The target is perlucin-like protein isoform X1 from Mercenaria mercenaria.

Target sequence: MKPVLGFPRSGLKNDSILVTSASCPDGWVSHRSSCYWFTKDRFSFHDAENYCQGQHAFGHLVQVDDSTENSFIKDTLKAMHGAHRWMGLTDEKEEGTWVWVGSNTPTNFTDWFPGQPNSNTGEEDCVIFTNYNGYRWYDVSCNSNYEPICEMPSSGPVVG

Starting minibinder: MKTPSELLREYAKASADGDEAKQKEIKSIENPLLRETVKKYAAATSKEERHAAIREFLVKEAQ

The two are predicted to dock like this:
């Protein structure tokens, strides 16, 4: 059942009806102030970011800010029996300095698989959720092909 | 001619790319909603604040 019941119409008592609308497009998963898209198409890191930017206004590869968001994503991937997945984290601009491509900000949260990232030779500058380590984080070549997770701000009517 | 939404999208991308020239170009455009949003977006210190700025923009633009 879609969360939007019928229609609010001018002239009906719709102005007194709380309209709970989906704040995300069809097919996107809502969590907090964000919508997430889990596509099966595979891309290199930068092609994945371009793909996410093309799916909806303000789309980008997922940025993970805290353990609650991380758990939501990991639980979703586990429920989907998902593959490895790109996130928007890279140290391409400065080795060892991990930055979110969607915001150009350094990360303040990580969930590295133990021992990662320990091979920062400039060749494993991009990050995935890896499906054989409980979707813990692993640095990989930016030229590898993985399915992205796209994120965008939620939008739509705000009904009090 | 680009819409305020297209310009905001370009600003977000320029910010992510570190393209200061493009950021300055967009900041100079005389559109009150865009200017308000870009100021909030540029001052944001978290993803939540950036998302809130964009969400507020989208709500106001749809009006």
């Amino acid at each position: 059942m879609k969360p939007v019941l019928g229609f609010p119409r001018s002239g009906l008592k719709n102005d007194s009806i709380l309209v709970t609308s989906a704040s995300c497009p069809d097919g996107w998963v809502s969590h907090r102030s964000s919508c997430y898209w889990f596509t099966k198409d595979r891309f290199s890191f930068h092609d994945a970011e371009n793909y996410c930017q093309g799916q909806h206004a303000f789309g980008h590869l997922v940025q993970v800010d805290d353990s609650t968001e991380n758990s939501f994503i990991k639980d979703t991937l586990k429920a989907m029996h998902g593959a490895h997945r790109w996130m928007g984290l890279t140290d391409e601009k400065e080795e060892g300095t991990w930055v979110w491509v969607g915001s150009n900000t350094p990360t303040n949260f990580t969930d590295w698989f133990p021992g990662q990232p320990n091979s920062n030779t400039g060749e494993e500058d991009c990050v995935i959720f890896t499906n054989y380590n409980g979707y813990r984080w692993y640095d990989v070549s930016c030229n590898s092909n993985y399915e992205p997770i796209c994120e965008m701000p939620s939008s739509g009517p705000v009904v009090g | 001619m680009k819409t305020p939404s297209e310009l905001l999208r370009e600003y977000a991308k320029a910010s992510a790319d570190g393209d200061e020239a493009k950021q300055k170009e967009i900041k100079s455009i005389e559109n009150p909603l865009l200017r308000e949003t870009v100021k909030k977006y540029a001052a944001a210190t978290s993803k939540e604040e950036r998302h809130a700025a964009i969400r507020e923009f989208l709500v106001k633009e749809a009006q």

All structures and binding effects here are computational predictions, not experimental measurements.

## Mutant 1: K13R/H51F

With K13R/H51F, predicted affinity is higher than for the starting binder. In helix 1, K13 only grazes the target's Q53, whereas arginine packs against it and forms a salt bridge with E49. In helix 4, H51 hydrogen-bonds to the target's S34 and rests on P153. Phenylalanine gives up that bond but spreads across H60, E151, M152 and P153.

Nearby, binder R9 gains packing on target A57 and F58, while binder E48 loses its hydrogen bond to S33. Either replacement could explain the gain, and both enter the reference, the best design so far.

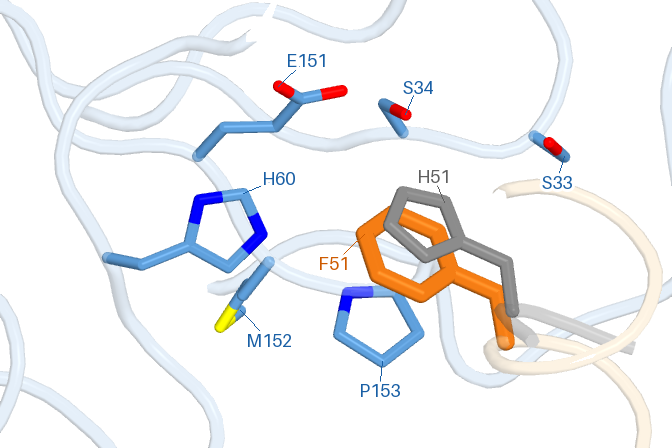
H51F near target S34, H60 and E151 to P153, with the old side chain gray, the new one orange and target residues blue. Only one of the repeated predictions is pictured each time, with dashes for its possible hydrogen bonds; the description keeps to bonds found in a majority of the models.

## Mutant 2: A16R/F51N

A16R/F51N is predicted to diminish binding sharply. The binder's small A16 sits against target G102 and S103, where arginine may not fit, and asparagine removes the ring that covers P153 and its neighbors. The mutant has no reliable modelled pose, so these explanations are inferences from the reference.

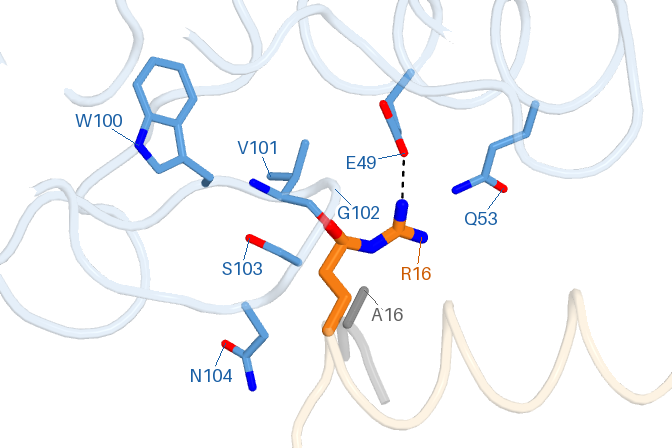
A16R with target V101 to N104.

## Mutant 3: A16R/I54Q

The pair A16R/I54Q is disfavored by the calculation. Besides enlarging position 16, it puts a polar amide in helix 4, where isoleucine packs on the target's F58 and P153. Glutamine plausibly suits those nonpolar rings less well, but the placement is uncertain and the two effects cannot be separated.

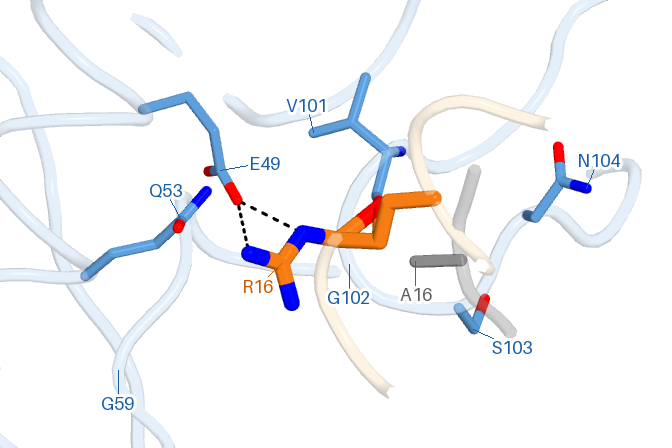
A16R with target Q53 and V101 to N104.

## Mutant 4: R9V

R9V is predicted to boost binding. Valine keeps the arginine's packing on target A57 and F58, while binder A12 gains contact with F58 and R13 adds a hydrogen bond to the backbone of A57. A compact, uncharged side chain may let helix 1 settle more snugly on this hydrophobic patch. V9 joins the reference.

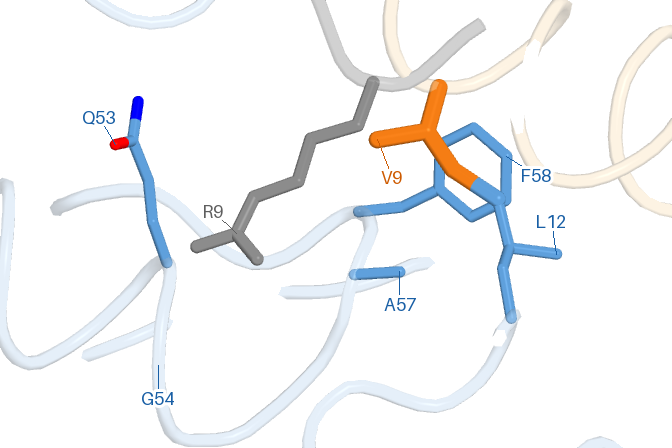
R9V beside target A57 and F58.

## Mutant 5: T3S/I54Y

For T3S/I54Y, predicted affinity is much lower. Binder T3 lies in a loop without lasting target contact, so suspicion falls on tyrosine, which may be too bulky for isoleucine's place against target F58 and P153. No dependable pose emerges to check this.

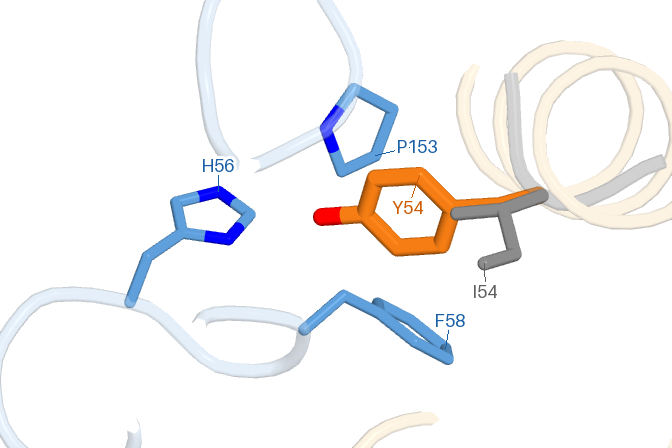
I54Y with target H56, F58 and P153.

## Mutant 6: L8I/F51M

L8I/F51M is expected to hurt considerably, and the binder's position becomes uncertain. In the reference, L8 packs on target F58, and F51 on E151, M152 and P153. Both replacements remain hydrophobic, which suggests that shape matters: isoleucine branches closer to the backbone, and methionine lacks a flat ring.

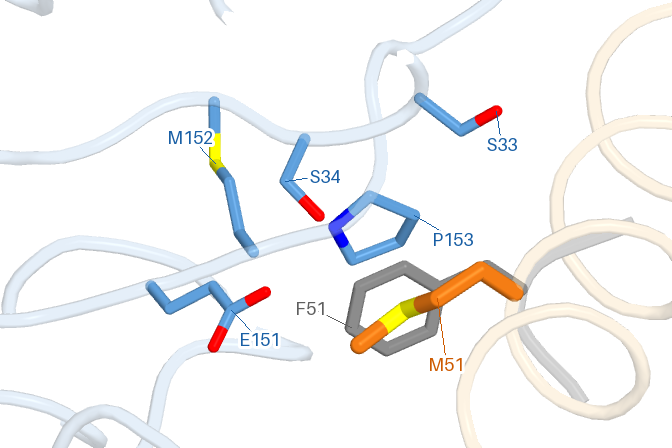
F51M with target E151, M152 and P153.

## Mutant 7: A12R/F51L

The calculation strongly disfavors A12R/F51L and finds no convincing pose. Arginine brings length and charge to where binder A12 meets the target's F58, and leucine offers less surface to the E151 to P153 strand than phenylalanine. Either could be responsible.

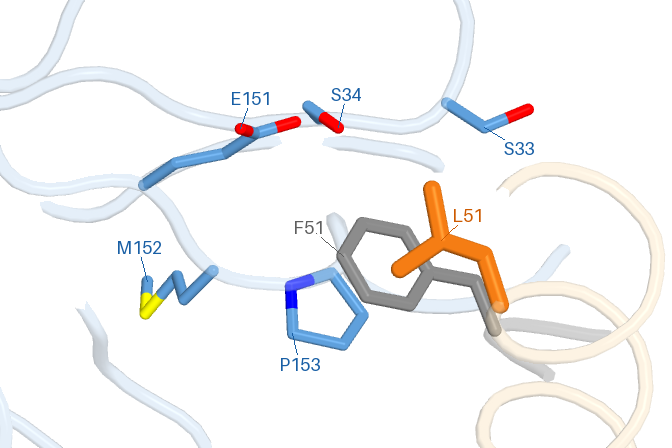
F51L with target E151, M152 and P153.

## Mutant 8: S5D/L58R

Predicted affinity is lower with S5D/L58R. Binder S5 has no regular contact, and aspartate merely brushes the target's F58. The binder's own L58 touches that ring lightly, while arginine packs on it, but R13 loses its hydrogen bond to the A57 backbone. That loss, or the new charges beside a hydrophobic patch, may outweigh the added packing.

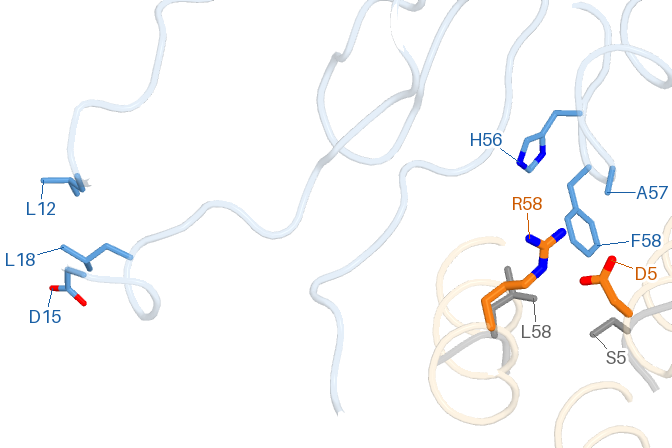
L58R and S5D around target H56, A57 and F58.

## Mutant 9: R13T/A62Y

R13T/A62Y is predicted to diminish binding greatly. Binder R13 packs on target Q53 and hydrogen-bonds to the backbones of Q53 and A57, a reach that threonine probably cannot match. Tyrosine adds bulk at the end of helix 4, where A62 has no sustained contact. With the pose unresolved, its role is unknown.

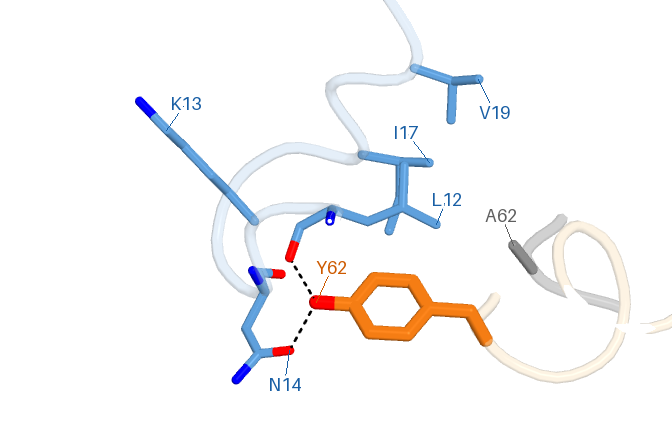
A62Y with target L12, K13, N14, I17 and V19.

## Mutant 10: V9F/A16Y

V9F/A16Y is heavily disfavored by the calculation. Large rings replace binder V9, against target A57 and F58, and A16, against G102. They could prop helix 1 away from the surface, although the model gives no trustworthy arrangement.

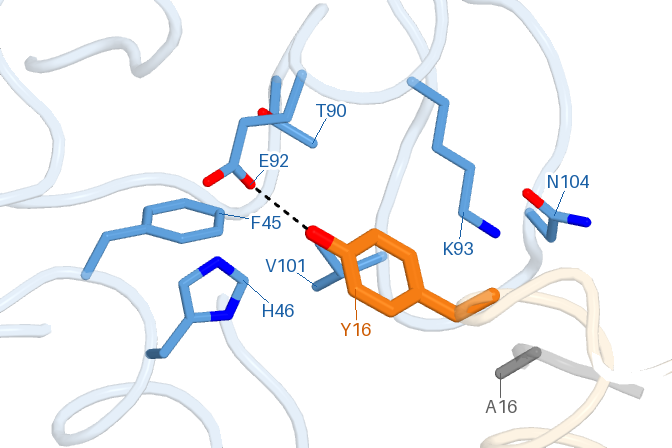
A16Y with target residues including K93, V101 and N104.

## Mutant 11: R55H

R55H gives a much lower predicted affinity. The binder's arginine in helix 4 hydrogen-bonds to the backbone of target S154 and packs on S154 and S155. Histidine keeps the bond, adds one to the G156 backbone and packs on S155, G156 and V158. These contacts do not explain the drop, though arginine's length or charge may matter.

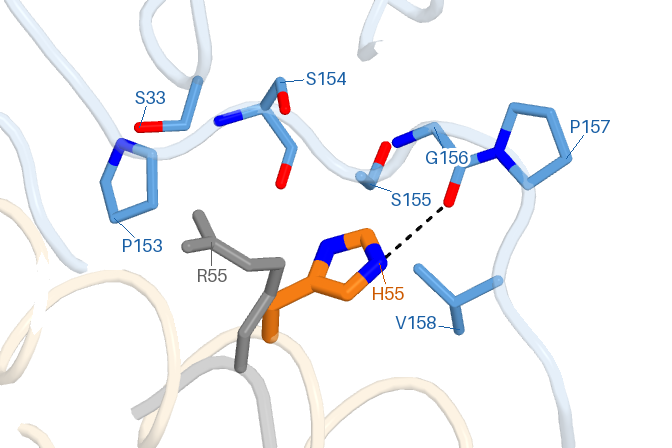
R55H along target S154 to V158.

## Mutant 12: A12V/V59E

A12V/V59E is expected to help binding. Like alanine, valine at binder position 12 packs on target F58, but it offers more hydrophobic surface. Binder V59 has no persistent contact, and glutamate only skims target G156 and P157. R55 meanwhile loses its packing on S154.

A fuller fit against F58 is a plausible cause, though neither replacement is tested alone. Both are carried into the reference.

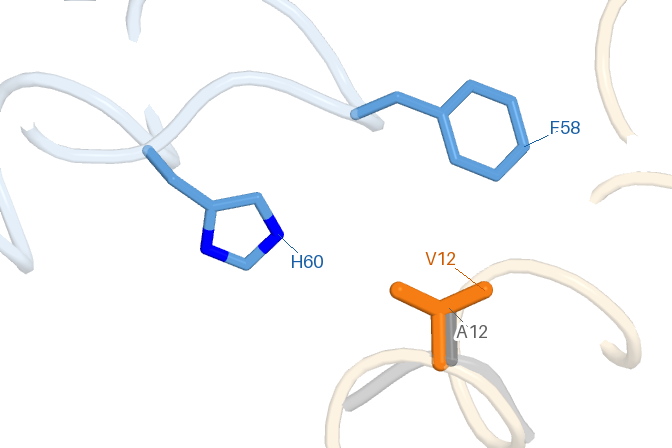
A12V beside target F58 and H60.

## Mutant 13: A16S/R50S

With A16S/R50S, predicted affinity is far lower. Serine 16 trades alanine's packing on target G102 for a hydrogen bond to its backbone, and the binder's S15 backbone gains one to N104. In helix 4, R50 loses its faint contacts with target Q63, S103 and T105 on becoming serine. The new bonds may not repay the cost of taking polar groups out of water, or R50 may matter more than it appears to.

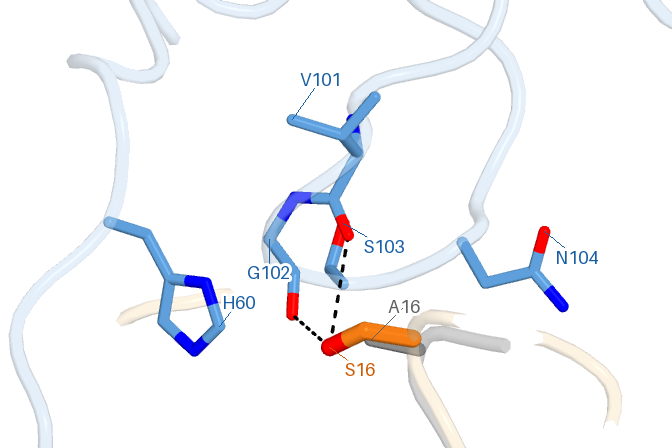
A16S with target G102, S103 and N104.

## Mutant 14: A16L/K47Y

A16L/K47Y is expected to hurt badly, leaving no credible pose. Binder K47 in helix 4 forms salt bridges with target D65, E69 and E151 and hydrogen-bonds to the Q63 backbone. Neutral tyrosine cannot supply a charge to this acidic cluster, and leucine may also crowd target G102.

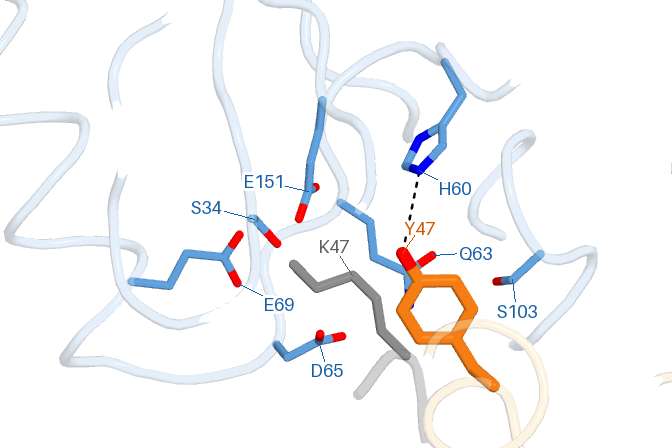
K47Y with target Q63, D65, E69 and E151.

## Mutant 15: K47F/L58I

The calculation weighs heavily against K47F/L58I. Phenylalanine removes the binder's positive charge from the acidic cluster, while isoleucine reshapes a side chain that packs on target F58. The pose is again doubtful. Lost salt bridges would fit both mutants at position 47, but each carries a second replacement.

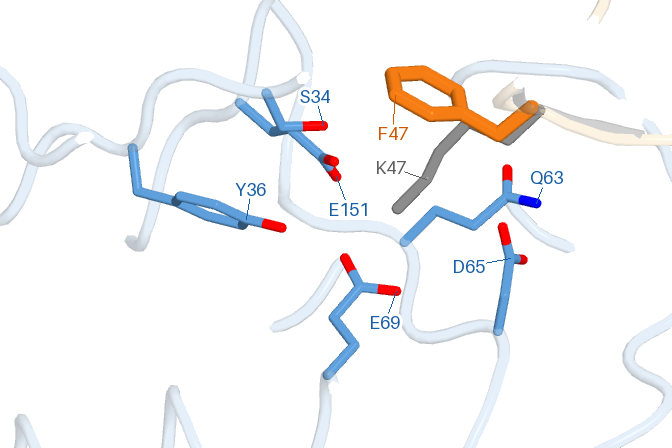
K47F laid onto the earlier design's pose, with target Q63, D65, E69 and E151.

## Mutant 16: R13T/E48T

R13T/E48T is predicted to diminish binding markedly. Neither threonine keeps a regular contact with the target. Binder E48 gives up only a glancing touch on S33, whereas R13 gives up its Q53 packing and its hydrogen bonds to the Q53 and A57 backbones. Losing arginine is the likelier cause, consistent with mutant 9.

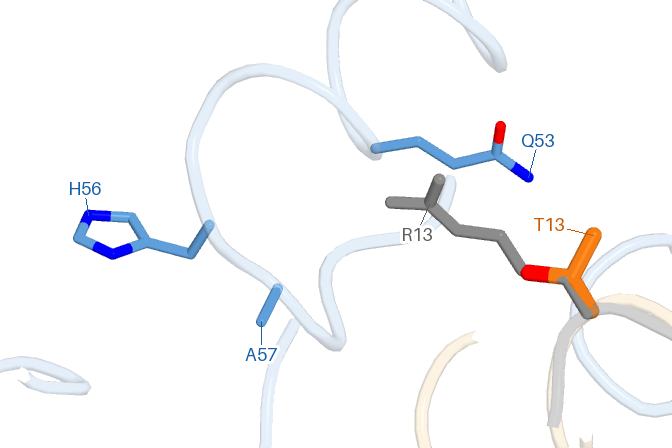
R13T with target Q53, H56 and A57.

## Mutant 17: A16H

A16H is strongly disfavored by the calculation. Where the binder's alanine simply rests on target G102, histidine packs on H60, G102 and S103 and hydrogen-bonds to H60 and the G102 backbone. The richer contacts do not account for the result, which this time belongs to position 16 alone. Every side chain tried here is larger than alanine, so limited room is a reasonable inference.

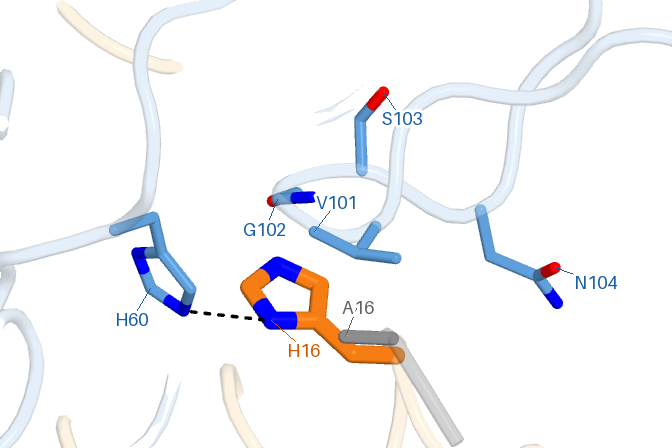
A16H with target H60, G102 and S103.

## Mutant 18: S15H

S15H leaves predicted affinity essentially unchanged. Binder S15 lies at the fringe of target S103 and N104, and histidine makes a hydrogen bond to the S103 backbone. Such a bond may do little more than replace one to water. The reference keeps serine.

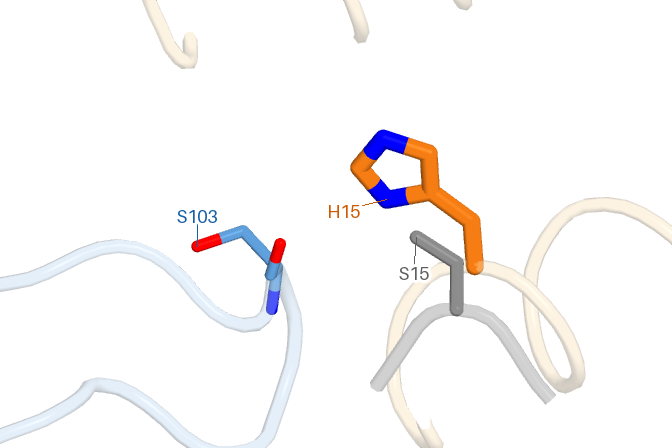
S15H beside target S103.

## Mutant 19: E48F/F51A

For E48F/F51A, predicted affinity falls steeply. Phenylalanine 48 packs on target S33, which glutamate only grazes, but alanine 51 retains just P153, losing E151 and M152. A ring against a small polar serine seems a poor substitute for one lying across the target's strand.

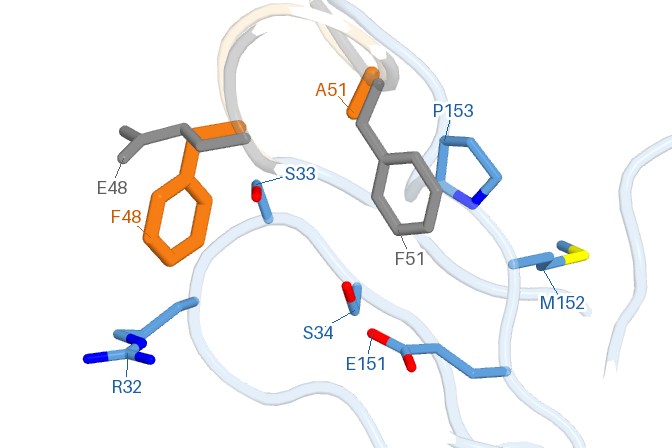
F51A and E48F with target S33 and E151 to P153.

## What this target wants

The best design overall is mutant 12, carrying R9V/A12V/K13R/H51F/V59E. Its predicted affinity is much higher than that of the starting binder, and its interface is modelled with confidence.

Final sequence: MKTPSELLVEYVRASADGDEAKQKEIKSIENPLLRETVKKYAAATSKEERFAAIREFLEKEAQ

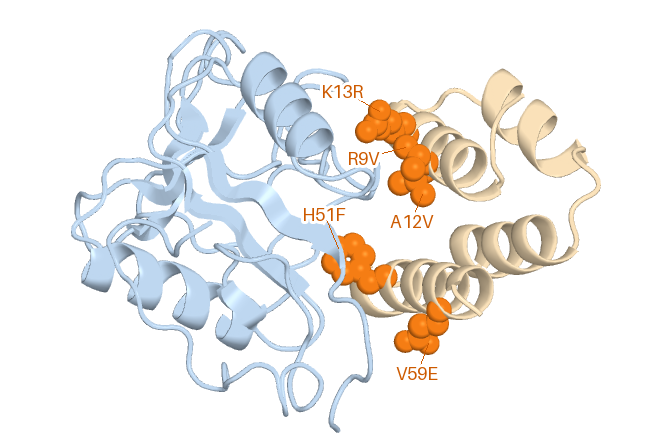
The final complex, with the target pale blue, the binder pale orange and side chains that differ from the start as orange spheres.

The predictions favor a close-fitting aliphatic cluster around the target's F58, built from binder L8, V9, V12, I54 and L58. Beside it, they favor phenylalanine at binder position 51 to cover target E151 to P153, and alanine at position 16 against G102.

Long, positively charged binder side chains supply the polar contacts: K47 for target D65, E69 and E151, R13 for the Q53 and A57 backbones, and R55 for the S33 and S154 backbones.

The calculations argue against enlarging A16, swapping R55 for histidine, shortening R13, neutralizing K47, removing the F51 ring, or putting charges or bulky rings around target F58. The first two rest on single replacements, while the others are inferred from pairs. Extra contacts alone do not guarantee a higher predicted affinity.